# A nanobody against a bacterial peptidyl-prolyl cis-trans isomerase

The target, a bacterial peptidyl-prolyl cis-trans isomerase: MKYTVLKEGIGTDIKAGDQASVHYIGWLKDNGNLFDSSRQRGNPFVFPVGAGRVIRGWDIGVDMMKVGGHWIFILPPELAYGQRGAGGDIPPGATLVFDVEVLGIQ

The starting nanobody: QVQLVESGGGLVQPGGSLRLSCAASGFTISNYIMGWYRQAPGKQRELVARFIYNISTNYADSVKGRFTISGDNAKNTVYLQMNSLKPEDTAVYYCNAAPIPPVIYDEENNYWGQGTQVTVSS

A model of the two together, with the target as the first chain:
């Protein structure tokens, strides 16, 4: 997977087991189509890092971040939804792009 | 626990209207892909409408311009307004809640209601 650091952050390092609170935007790399934005929905997304509750690229990527960090991830299908895709929004074999900002640990 | 309860189905004449409701509990509808599907006898279940709150709304071509999906976050309820109904709209209509990426997608995270019958007949 590839990533770009927009802001490193100065807070606590994220570790497996943390309940990370994030804002994110996700889109398809091939056509730029947005499939979700927690910012547009108006609520941060909270998840346990490293628990397999999210796609593998997220568990790996967010574990590298700090609180206050803001990164962009390019996730190949093997770190996302693979050849199965997900519902009507993520086609088979899709590469996903995520803009992720860590707001805190709960 | 997650629960979806549909209501509002019934018998209606061609050209008529119905409004279906899907009351959700155990989760907040704005955090899920909410959708309506339908299944007529002998046919496969098909997507009718889906939306992600403040992000997107999509319709099957066969219902576009006639049906409108919407949500009321205060009541945690999703609606399907069905106008200009045709006999081919006759089906059991199901409410669905699916996880939004990046959440893993599996059968245990994909919830269905029991369905409500819509019959469009002269």
């Amino acid at each position: 997977m590839k990533y770009t650091v927009l802001k490193e952050g100065i807070g606590t390092d994220i570790k497996a087991g943390d309940q990370a609170s994030v804002h994110y935007i996700g889109w398809l790399k091939d056509n730029g189509n947005l499939f979700d934005s927690s910012r547009q929905r108006g609520n941060p997304f909270v998840f346990p890092v490293g628990a397999g509750r999210v796609i593998r690229g997220w568990d790996i990527g967010v574990d590298m971040m700090k609180v206050g960090g803001h990164w962009i991830f390019i996730l190949p299908p093997e770190l996302a939804y693979g050849q199965r895709g997900a519902g009507g929004d993520i086609p088979p074999g899709a590469t996903l792009v995520f803009d992720v900002e860590v707001l805190g640990i709960q | 626990q997650v629960q979806l309860v549909e209501s509002g189905g019934g018998l209606v004449q061609p050209g008529g209207s119905l409004r279906l409701s899907c009351a959700a509990s155990g989760f907040t509808i704005s955090n899920y892909i909410m959708g309506w599907y339908r299944q007529a006898p002998g046919k496969q279940r098909e997507l009718v409408a889906r939306f992600i709150y403040n992000i997107s709304t999509n319709y099957a071509d066969s219902v576009k311009g006639r049906f409108t999906i919407s949500g009321d976050n205060a009541k945690n309820t999703v609606y399907l307004q069905m106008n200009s109904l045709k006999p081919e709209d006759t089906a059991v209509y199901y409410c669905n809640a699916a996880p939004i990426p990046p959440v893993i997608y599996d059968e245990e995270n994909n919830y269905w209601g029991q369905g409500t019958q819509v019959t469009v007949s002269s």

The site on the target is rich in aromatic residues. Strands supply Tyr24, Phe35, Asp36, Phe45, Phe47, Pro48 and Phe98, and helices supply Gln40, Arg41 and Trp58. Loops add Arg53, Val54, Ile55, Tyr81 and the stretch from Gly85 to Ile90, which includes Asp89.

All structures and binding effects here are predicted, and they may be mistaken. Numbering runs sequentially along each chain, not by an antibody scheme. Every replacement is made in the incumbent, the best binder so far. Initially that is the starting nanobody, which the modelling cannot place on the target with confidence.

## Design 1

With binder Pro101 changed to Ser and Pro102 to Val, affinity for the target will probably decrease. Both replacements should loosen CDR3, since proline's ring restricts the backbone. Neither version has a reliable pose, so there are no contacts to compare.

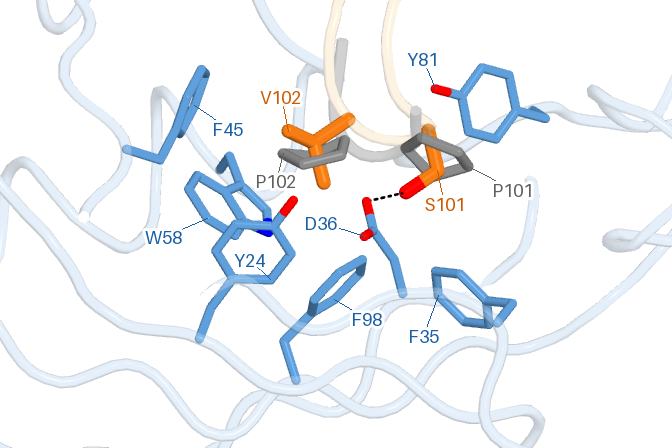
Pro101 to Ser and Pro102 to Val near target Tyr24, Phe35 and Trp58, with old side chains gray, new ones orange and target residues blue. The close-ups each come from a single predicted structure, whose polar contacts are dashed; a bond that most other predictions lack is treated as absent in the text.

## Design 2

The variant with Ile100 to His and Pro102 to Trp likely engages the target more weakly. Two aromatic rings enter CDR3, but the binder still finds no settled position, and neither replacement can be singled out.

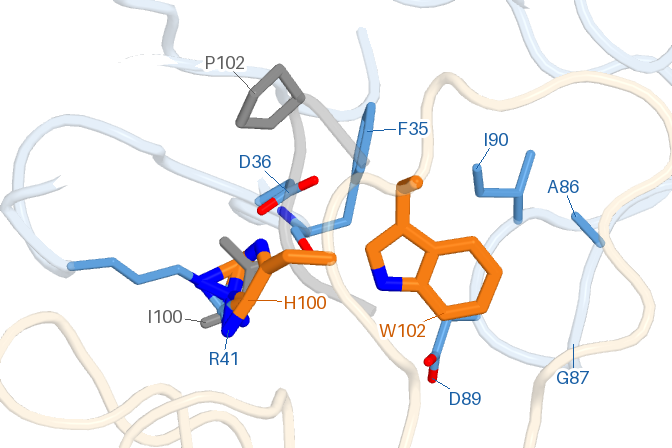
Ile100 to His and Pro102 to Trp near target Phe35, Arg41 and Asp89, with the old binder laid onto the new pose.

## Design 3

Honestly, the mutant with Pro102 to Asn and Ile104 to Val looks like a step backward in the predictions. CDR3 becomes more polar at one position and smaller at the other, and its placement stays uncertain.

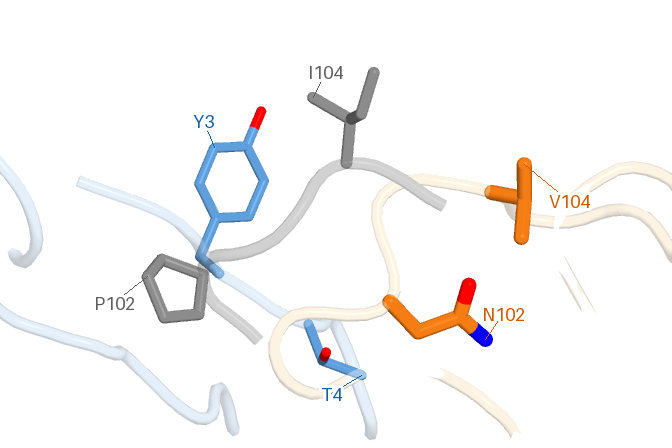
Pro102 to Asn and Ile104 to Val near target Tyr3 and Thr4, with the old binder laid onto the new pose.

## Design 4

With Ile52 to Lys and Pro102 to Trp in place, the target is predicted to be engaged less well than by the incumbent. This pairs a new charge in CDR2 with a bulky ring in CDR3. Without a trustworthy pose, their effects cannot be separated.

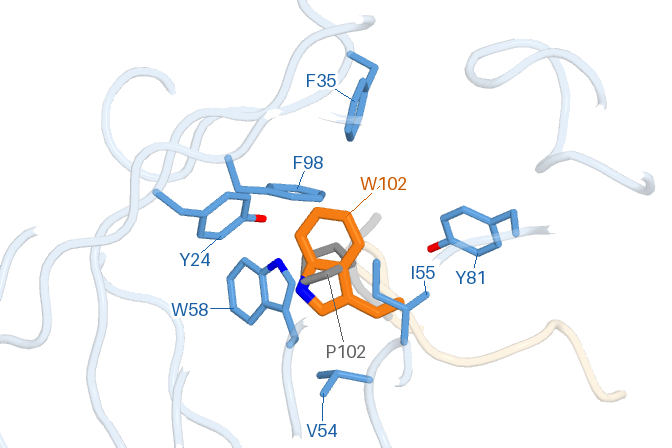
Pro102 to Trp near target Tyr24, Trp58 and Phe98.

## Design 5

The computed affinity conferred by Asn54 to Gln and Ile104 to Phe trails that of the incumbent. A longer amide in CDR2 and an aromatic ring in CDR3 leave the binding geometry unresolved, so no contact explains the loss.

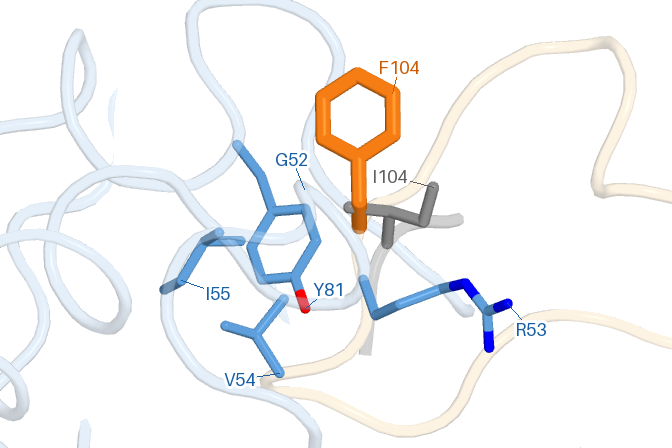
Ile104 to Phe near target Arg53, Val54 and Ile55.

## Design 6

Against the target, Pro102 to Leu makes for a worse predicted binder. There is again no dependable pose, but this replacement comes alone. Leucine keeps the position hydrophobic, which suggests that proline's shape or backbone restraint is what matters.

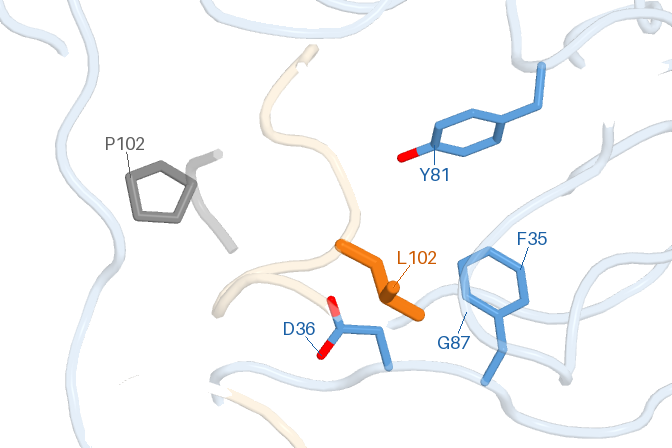
Pro102 to Leu near target Phe35, Asp36 and Tyr81, with the old binder laid onto the new pose.

## Design 7

Given Tyr53 to Glu and Pro101 to His, affinity will probably fall. CDR2 gains an acid and CDR3 loses a proline, with no clear docking position to show which matters. The starting nanobody remains the incumbent.

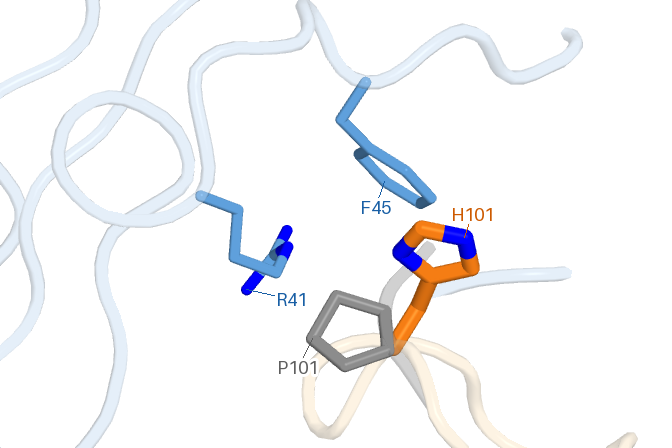
Pro101 to His near target Arg41 and Phe45, with the old binder laid onto the new pose.

## Design 8

The Val103 to Trp variant's engagement with the target likely intensifies. Where the valine version cannot be placed, this one has a defined interface. Binder Trp103, in CDR3, lies against target Phe45, Phe47, Pro48, Arg53 and Val54, and its backbone hydrogen-bonds to target Tyr81.

The broad indole ring plausibly covers a largely hydrophobic patch that valine is too small to span, anchoring the loop. Trp103 is carried forward.

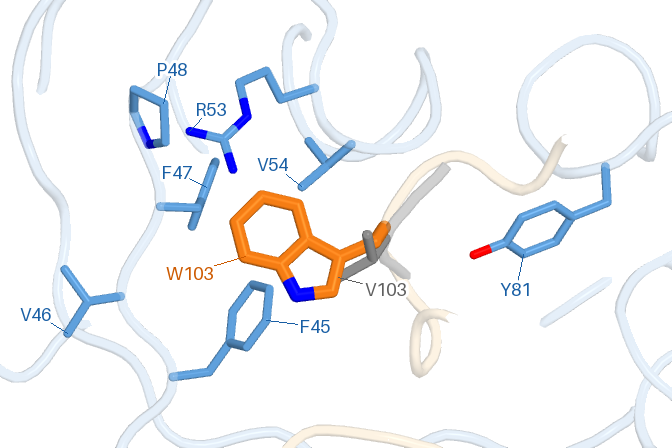
Val103 to Trp near target Phe45, Phe47, Pro48, Arg53, Val54 and Tyr81.

## Design 9

Frankly, the mutant with Tyr32 to Arg and Ile52 to Lys looks like an improvement in the modelling. In CDR2, Ile52 only grazes target Phe35, Asp36, Arg41 and Asp89, whereas Lys52 forms a salt bridge with Asp89 and a hydrogen bond to the Phe35 backbone. In CDR1, Tyr32 has no steady contact and Arg32 merely brushes target Arg41.

Elsewhere, binder Pro102 gains packing on target Phe98, binder Ile100 trades target Asp36 for Phe45, and binder Asn31 loses its hydrogen bond to Arg41. The lysine seems the likelier contributor, though it is not isolated. Its poor showing in design 4 came without Trp103 or Pro102. Both replacements are kept.

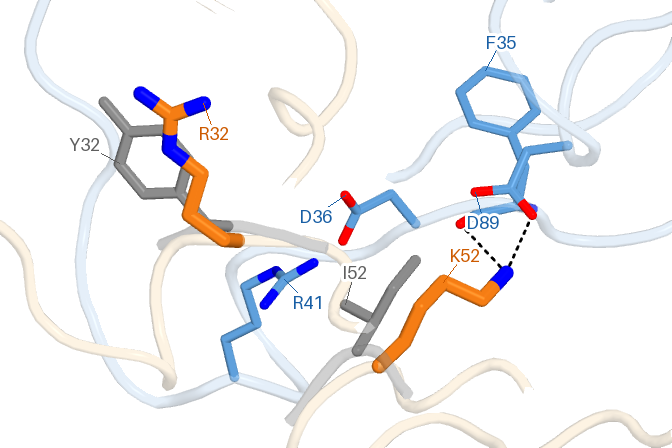
Tyr32 to Arg and Ile52 to Lys near target Phe35, Asp36, Arg41 and Asp89.

## Design 10

With Lys52 to Phe and Ile100 to Pro in place, modelled binding is weaker than the incumbent's. Phe52 rests on target Asp36 and Arg41 but cannot supply the lysine's salt bridge or hydrogen bond. Pro100 gives up the isoleucine's packing on target Arg41 and Phe45, and hardly reaches Asp36 and Tyr81.

Binder Asn31, Asn54 and Ile55 pick up contacts, apparently too little to compensate. Meanwhile binder Ser30 loses its hydrogen bond to target Arg41, Pro102 leaves target Phe98, and Trp103 leaves target Pro48.

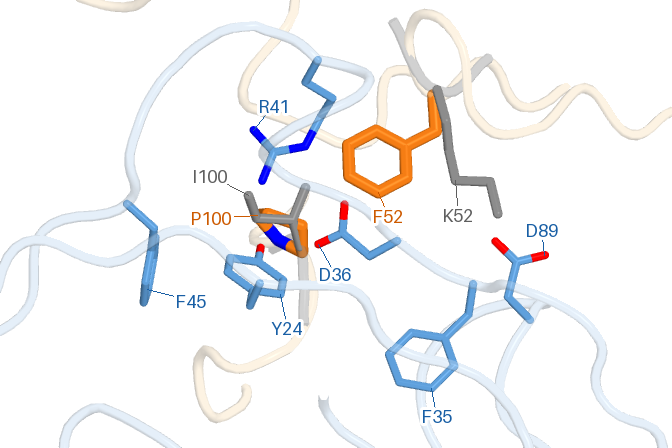
Lys52 to Phe and Ile100 to Pro near target Phe35, Asp36, Arg41, Phe45 and Asp89.

## Design 11

The affinity expected from binder Ile55 to Ala and Ile104 to Leu falls short of the incumbent's. Leu104 keeps the isoleucine's backbone hydrogen bond with target Arg53 and its packing on Arg53 and Val54, and adds target Ile55. In CDR2, however, Ala55 loses the packing on target Asp36 and Arg41 and only skims Gln40.

Binder Ile100 and Pro102 also come off target Phe45 and Phe98, respectively. Lost packing probably explains the decline, but either replacement could contribute.

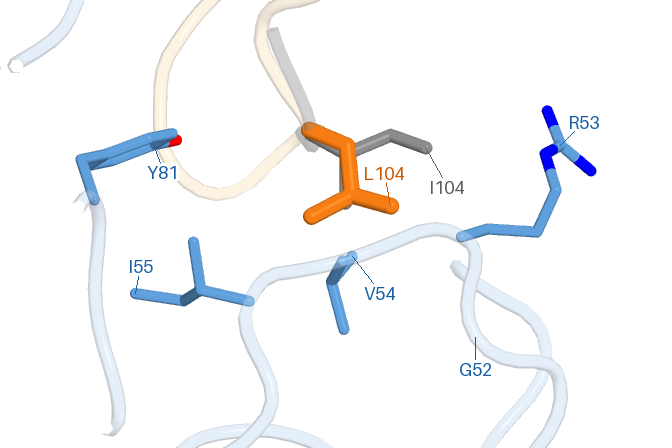
Ile104 to Leu near target Arg53, Val54 and Ile55.

## Design 12

Against the target, Asn31 to Asp with Arg50 to Ile makes for a far better predicted binder. The contacts change surprisingly little. Ile50 in CDR2 sits on target Gly88 just as the arginine does. Asp31 in CDR1 lightly touches target Arg41, where the asparagine has no steady contact, and binder Ile33 now packs against target Asp89.

A compact hydrophobic side chain may suit the glycine-rich loop better than a long charged one, and an acid may be welcome near Arg41. The contacts alone do not account for so large a gain, nor divide the credit. Both replacements pass into the incumbent.

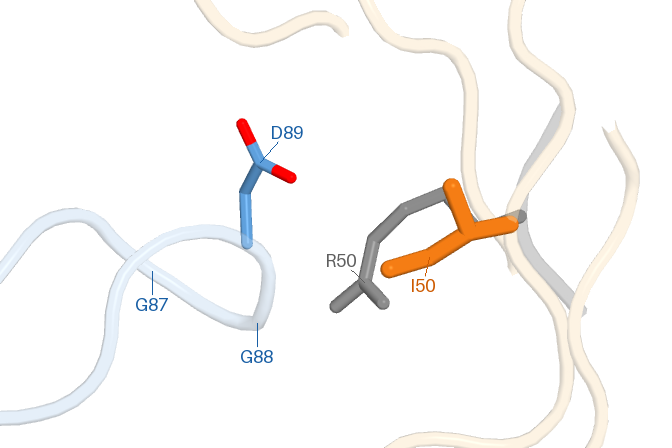
Arg50 to Ile near target Gly87, Gly88 and Asp89.

## Design 13

If binder Tyr53 is changed to Arg, affinity will probably decrease. Either side chain at this CDR2 position makes only glancing contact with target Arg41, and binder Tyr105 even gains a hydrogen bond to the backbone of target Gly87. Positive charge near Arg41 could be unfavorable, but the contacts give no clear cause.

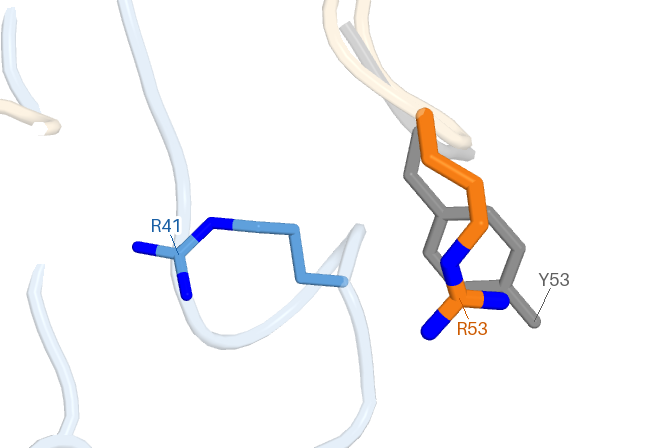
Binder Tyr53 to Arg near target Arg41.

## Design 14

The variant with Ile100 to Glu and Tyr105 to Leu likely sees its engagement fade sharply. Glu100 stays on target Phe45 but exchanges Arg41 for Asp36, bringing acid next to acid. Leu105 retains the tyrosine's contacts with target Tyr81 and Ala86 while swapping Gly87 for Arg84.

Binder Ile33 and Ile50 also lose their hold on target Asp89 and Gly88, respectively. Both a misplaced charge and a poorer fit along that loop may be involved.

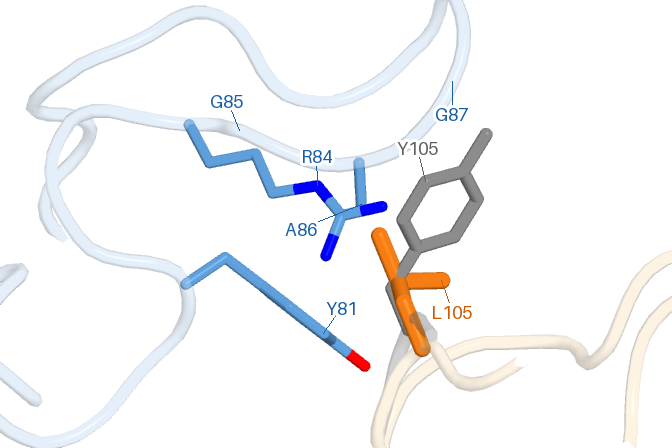
Tyr105 to Leu near target Tyr81, Arg84, Ala86 and Gly87.

## Design 15

Honestly, the mutant with Lys52 to Met and Pro101 to Leu looks like a long step backward in predicted binding. The complex can no longer be modelled reliably. Methionine has roughly lysine's reach but no charge to pair with target Asp89. The incumbent's Pro101 nestles against target Phe35, Tyr81 and Ile90, with a backbone hydrogen bond to Tyr24, and leucine may not preserve that geometry.

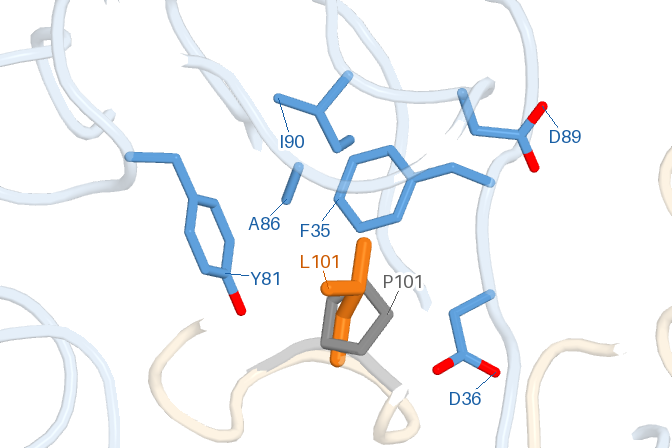
Pro101 to Leu near target Phe35, Tyr81 and Ile90.

## Design 16

With Ile50 to Ala and Pro102 to Thr in place, the target is expected to be engaged far less well than by the incumbent. The pose becomes uncertain. Alanine shortens the side chain that meets target Gly88.

Threonine replaces a proline enclosed by target Tyr24, Phe45, Val54, Ile55, Trp58 and Phe98, whose backbone hydrogen-bonds to target Tyr81 and the backbone of target Ile55. Disturbing that pocket is the more obvious suspect, although Ala50 may share the blame.

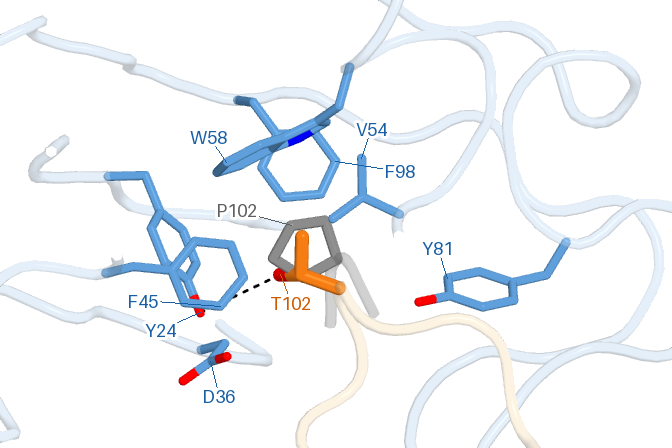
Pro102 to Thr near target Tyr24, Phe45, Val54, Trp58, Tyr81 and Phe98.

## Design 17

The computed affinity conferred by Pro102 to Met lies far below the incumbent's. This replacement alone is enough to leave the binder without a credible pose. As with leucine in design 6, hydrophobicity does not suffice. The pocket seems to need the compact ring and the backbone conformation it imposes, which would suit an enzyme that acts on prolyl bonds.

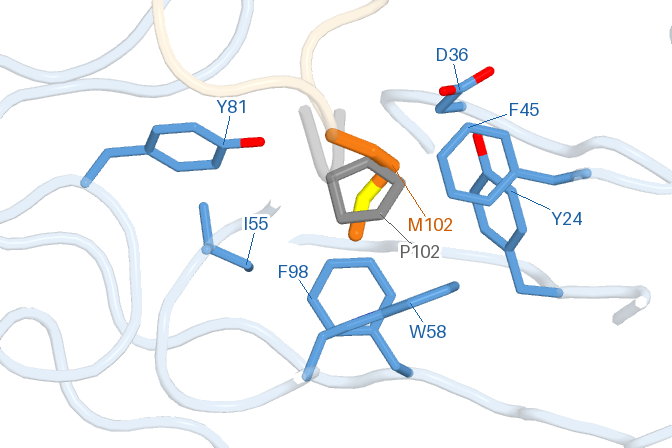
Pro102 to Met near target Tyr24, Phe45, Ile55, Trp58, Tyr81 and Phe98.

## Design 18

Against the target, binder Ile55 to Asp with Pro102 to Ala makes for a much worse predicted binder. Once more, no firm pose survives. The incumbent's Ile55 leans on target Asp36, Gln40 and Arg41, so aspartate would trade hydrophobic bulk for a charge near Asp36. Alanine is small enough for the proline pocket but lacks the ring. Either replacement could be costly.

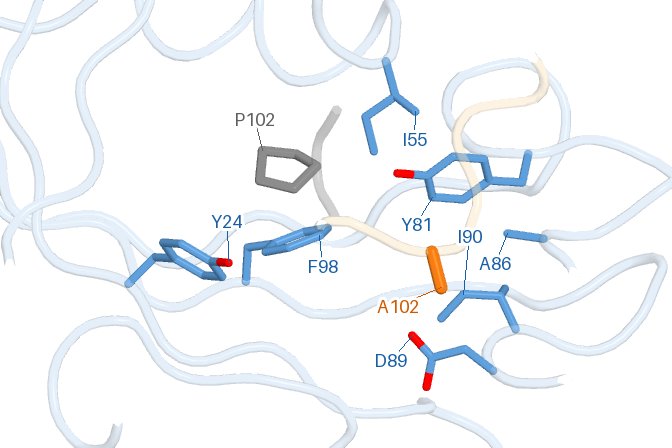
Pro102 to Ala near target Tyr24, Ile55, Tyr81 and Phe98, with the variant laid onto the earlier design's pose.

## Design 19

With Ile33 changed to Glu and Tyr53 to Trp, affinity will probably drop steeply. In CDR1, Ile33 packs on target Asp89, whereas Glu33 lies against target Gly87 with its negative charge close to that aspartate. Trp53, like the tyrosine, scarcely meets target Arg41, and binder Ile100 loses target Phe45. Repulsion from Asp89 is the simplest reading, though the tryptophan is not tested alone.

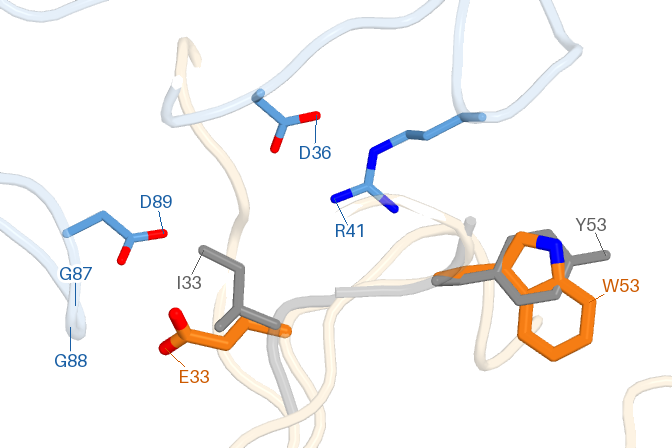
Ile33 to Glu and Tyr53 to Trp near target Arg41, Gly87 and Asp89.

## What this target wants from a binder

The best overall is design 12: QVQLVESGGGLVQPGGSLRLSCAASGFTISDRIMGWYRQAPGKQRELVAIFKYNISTNYADSVKGRFTISGDNAKNTVYLQMNSLKPEDTAVYYCNAAPIPPWIYDEENNYWGQGTQVTVSS

It carries Asn31 to Asp, Tyr32 to Arg, Arg50 to Ile, Ile52 to Lys and Val103 to Trp. It is predicted to bind far better than the starting nanobody, and its interface is modelled with confidence.

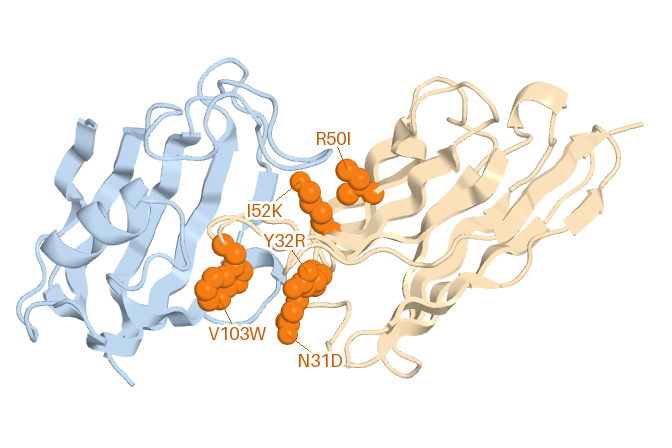
The whole final complex, with the target pale blue, the binder pale orange and side chains that differ from the start as orange spheres.

The predictions favor an interface built around CDR3, with proline at binder position 102 in the aromatic pocket, another proline at 101, and tryptophan at 103 across target Phe45, Phe47 and Pro48. Those at 102 and 103 have the firmest support, because single replacements test them. Around this core, the preferred designs keep binder Ile100 on target Arg41 and Phe45, Ile104 along target Arg53 and Val54, and Tyr105 against target Tyr81, Ala86 and Gly87.

Outside CDR3, they favor lysine at 52 to pair with target Asp89, and isoleucines at 33, 50 and 55 for packing. Binder Ser30 adds a backbone hydrogen bond to target Arg41. Asp31 and Arg32 accompany predicted gains but make little contact, so their own value is uncertain.

Above all, the predictions argue against replacing Pro102. They also disfavor arginine at binder position 53 and, on the weaker evidence of paired replacements, losing Pro101 or the charge at 52, shrinking the side chains at 50 or 55, and placing acids at 33, 55 or 100, near target Asp89 or Asp36.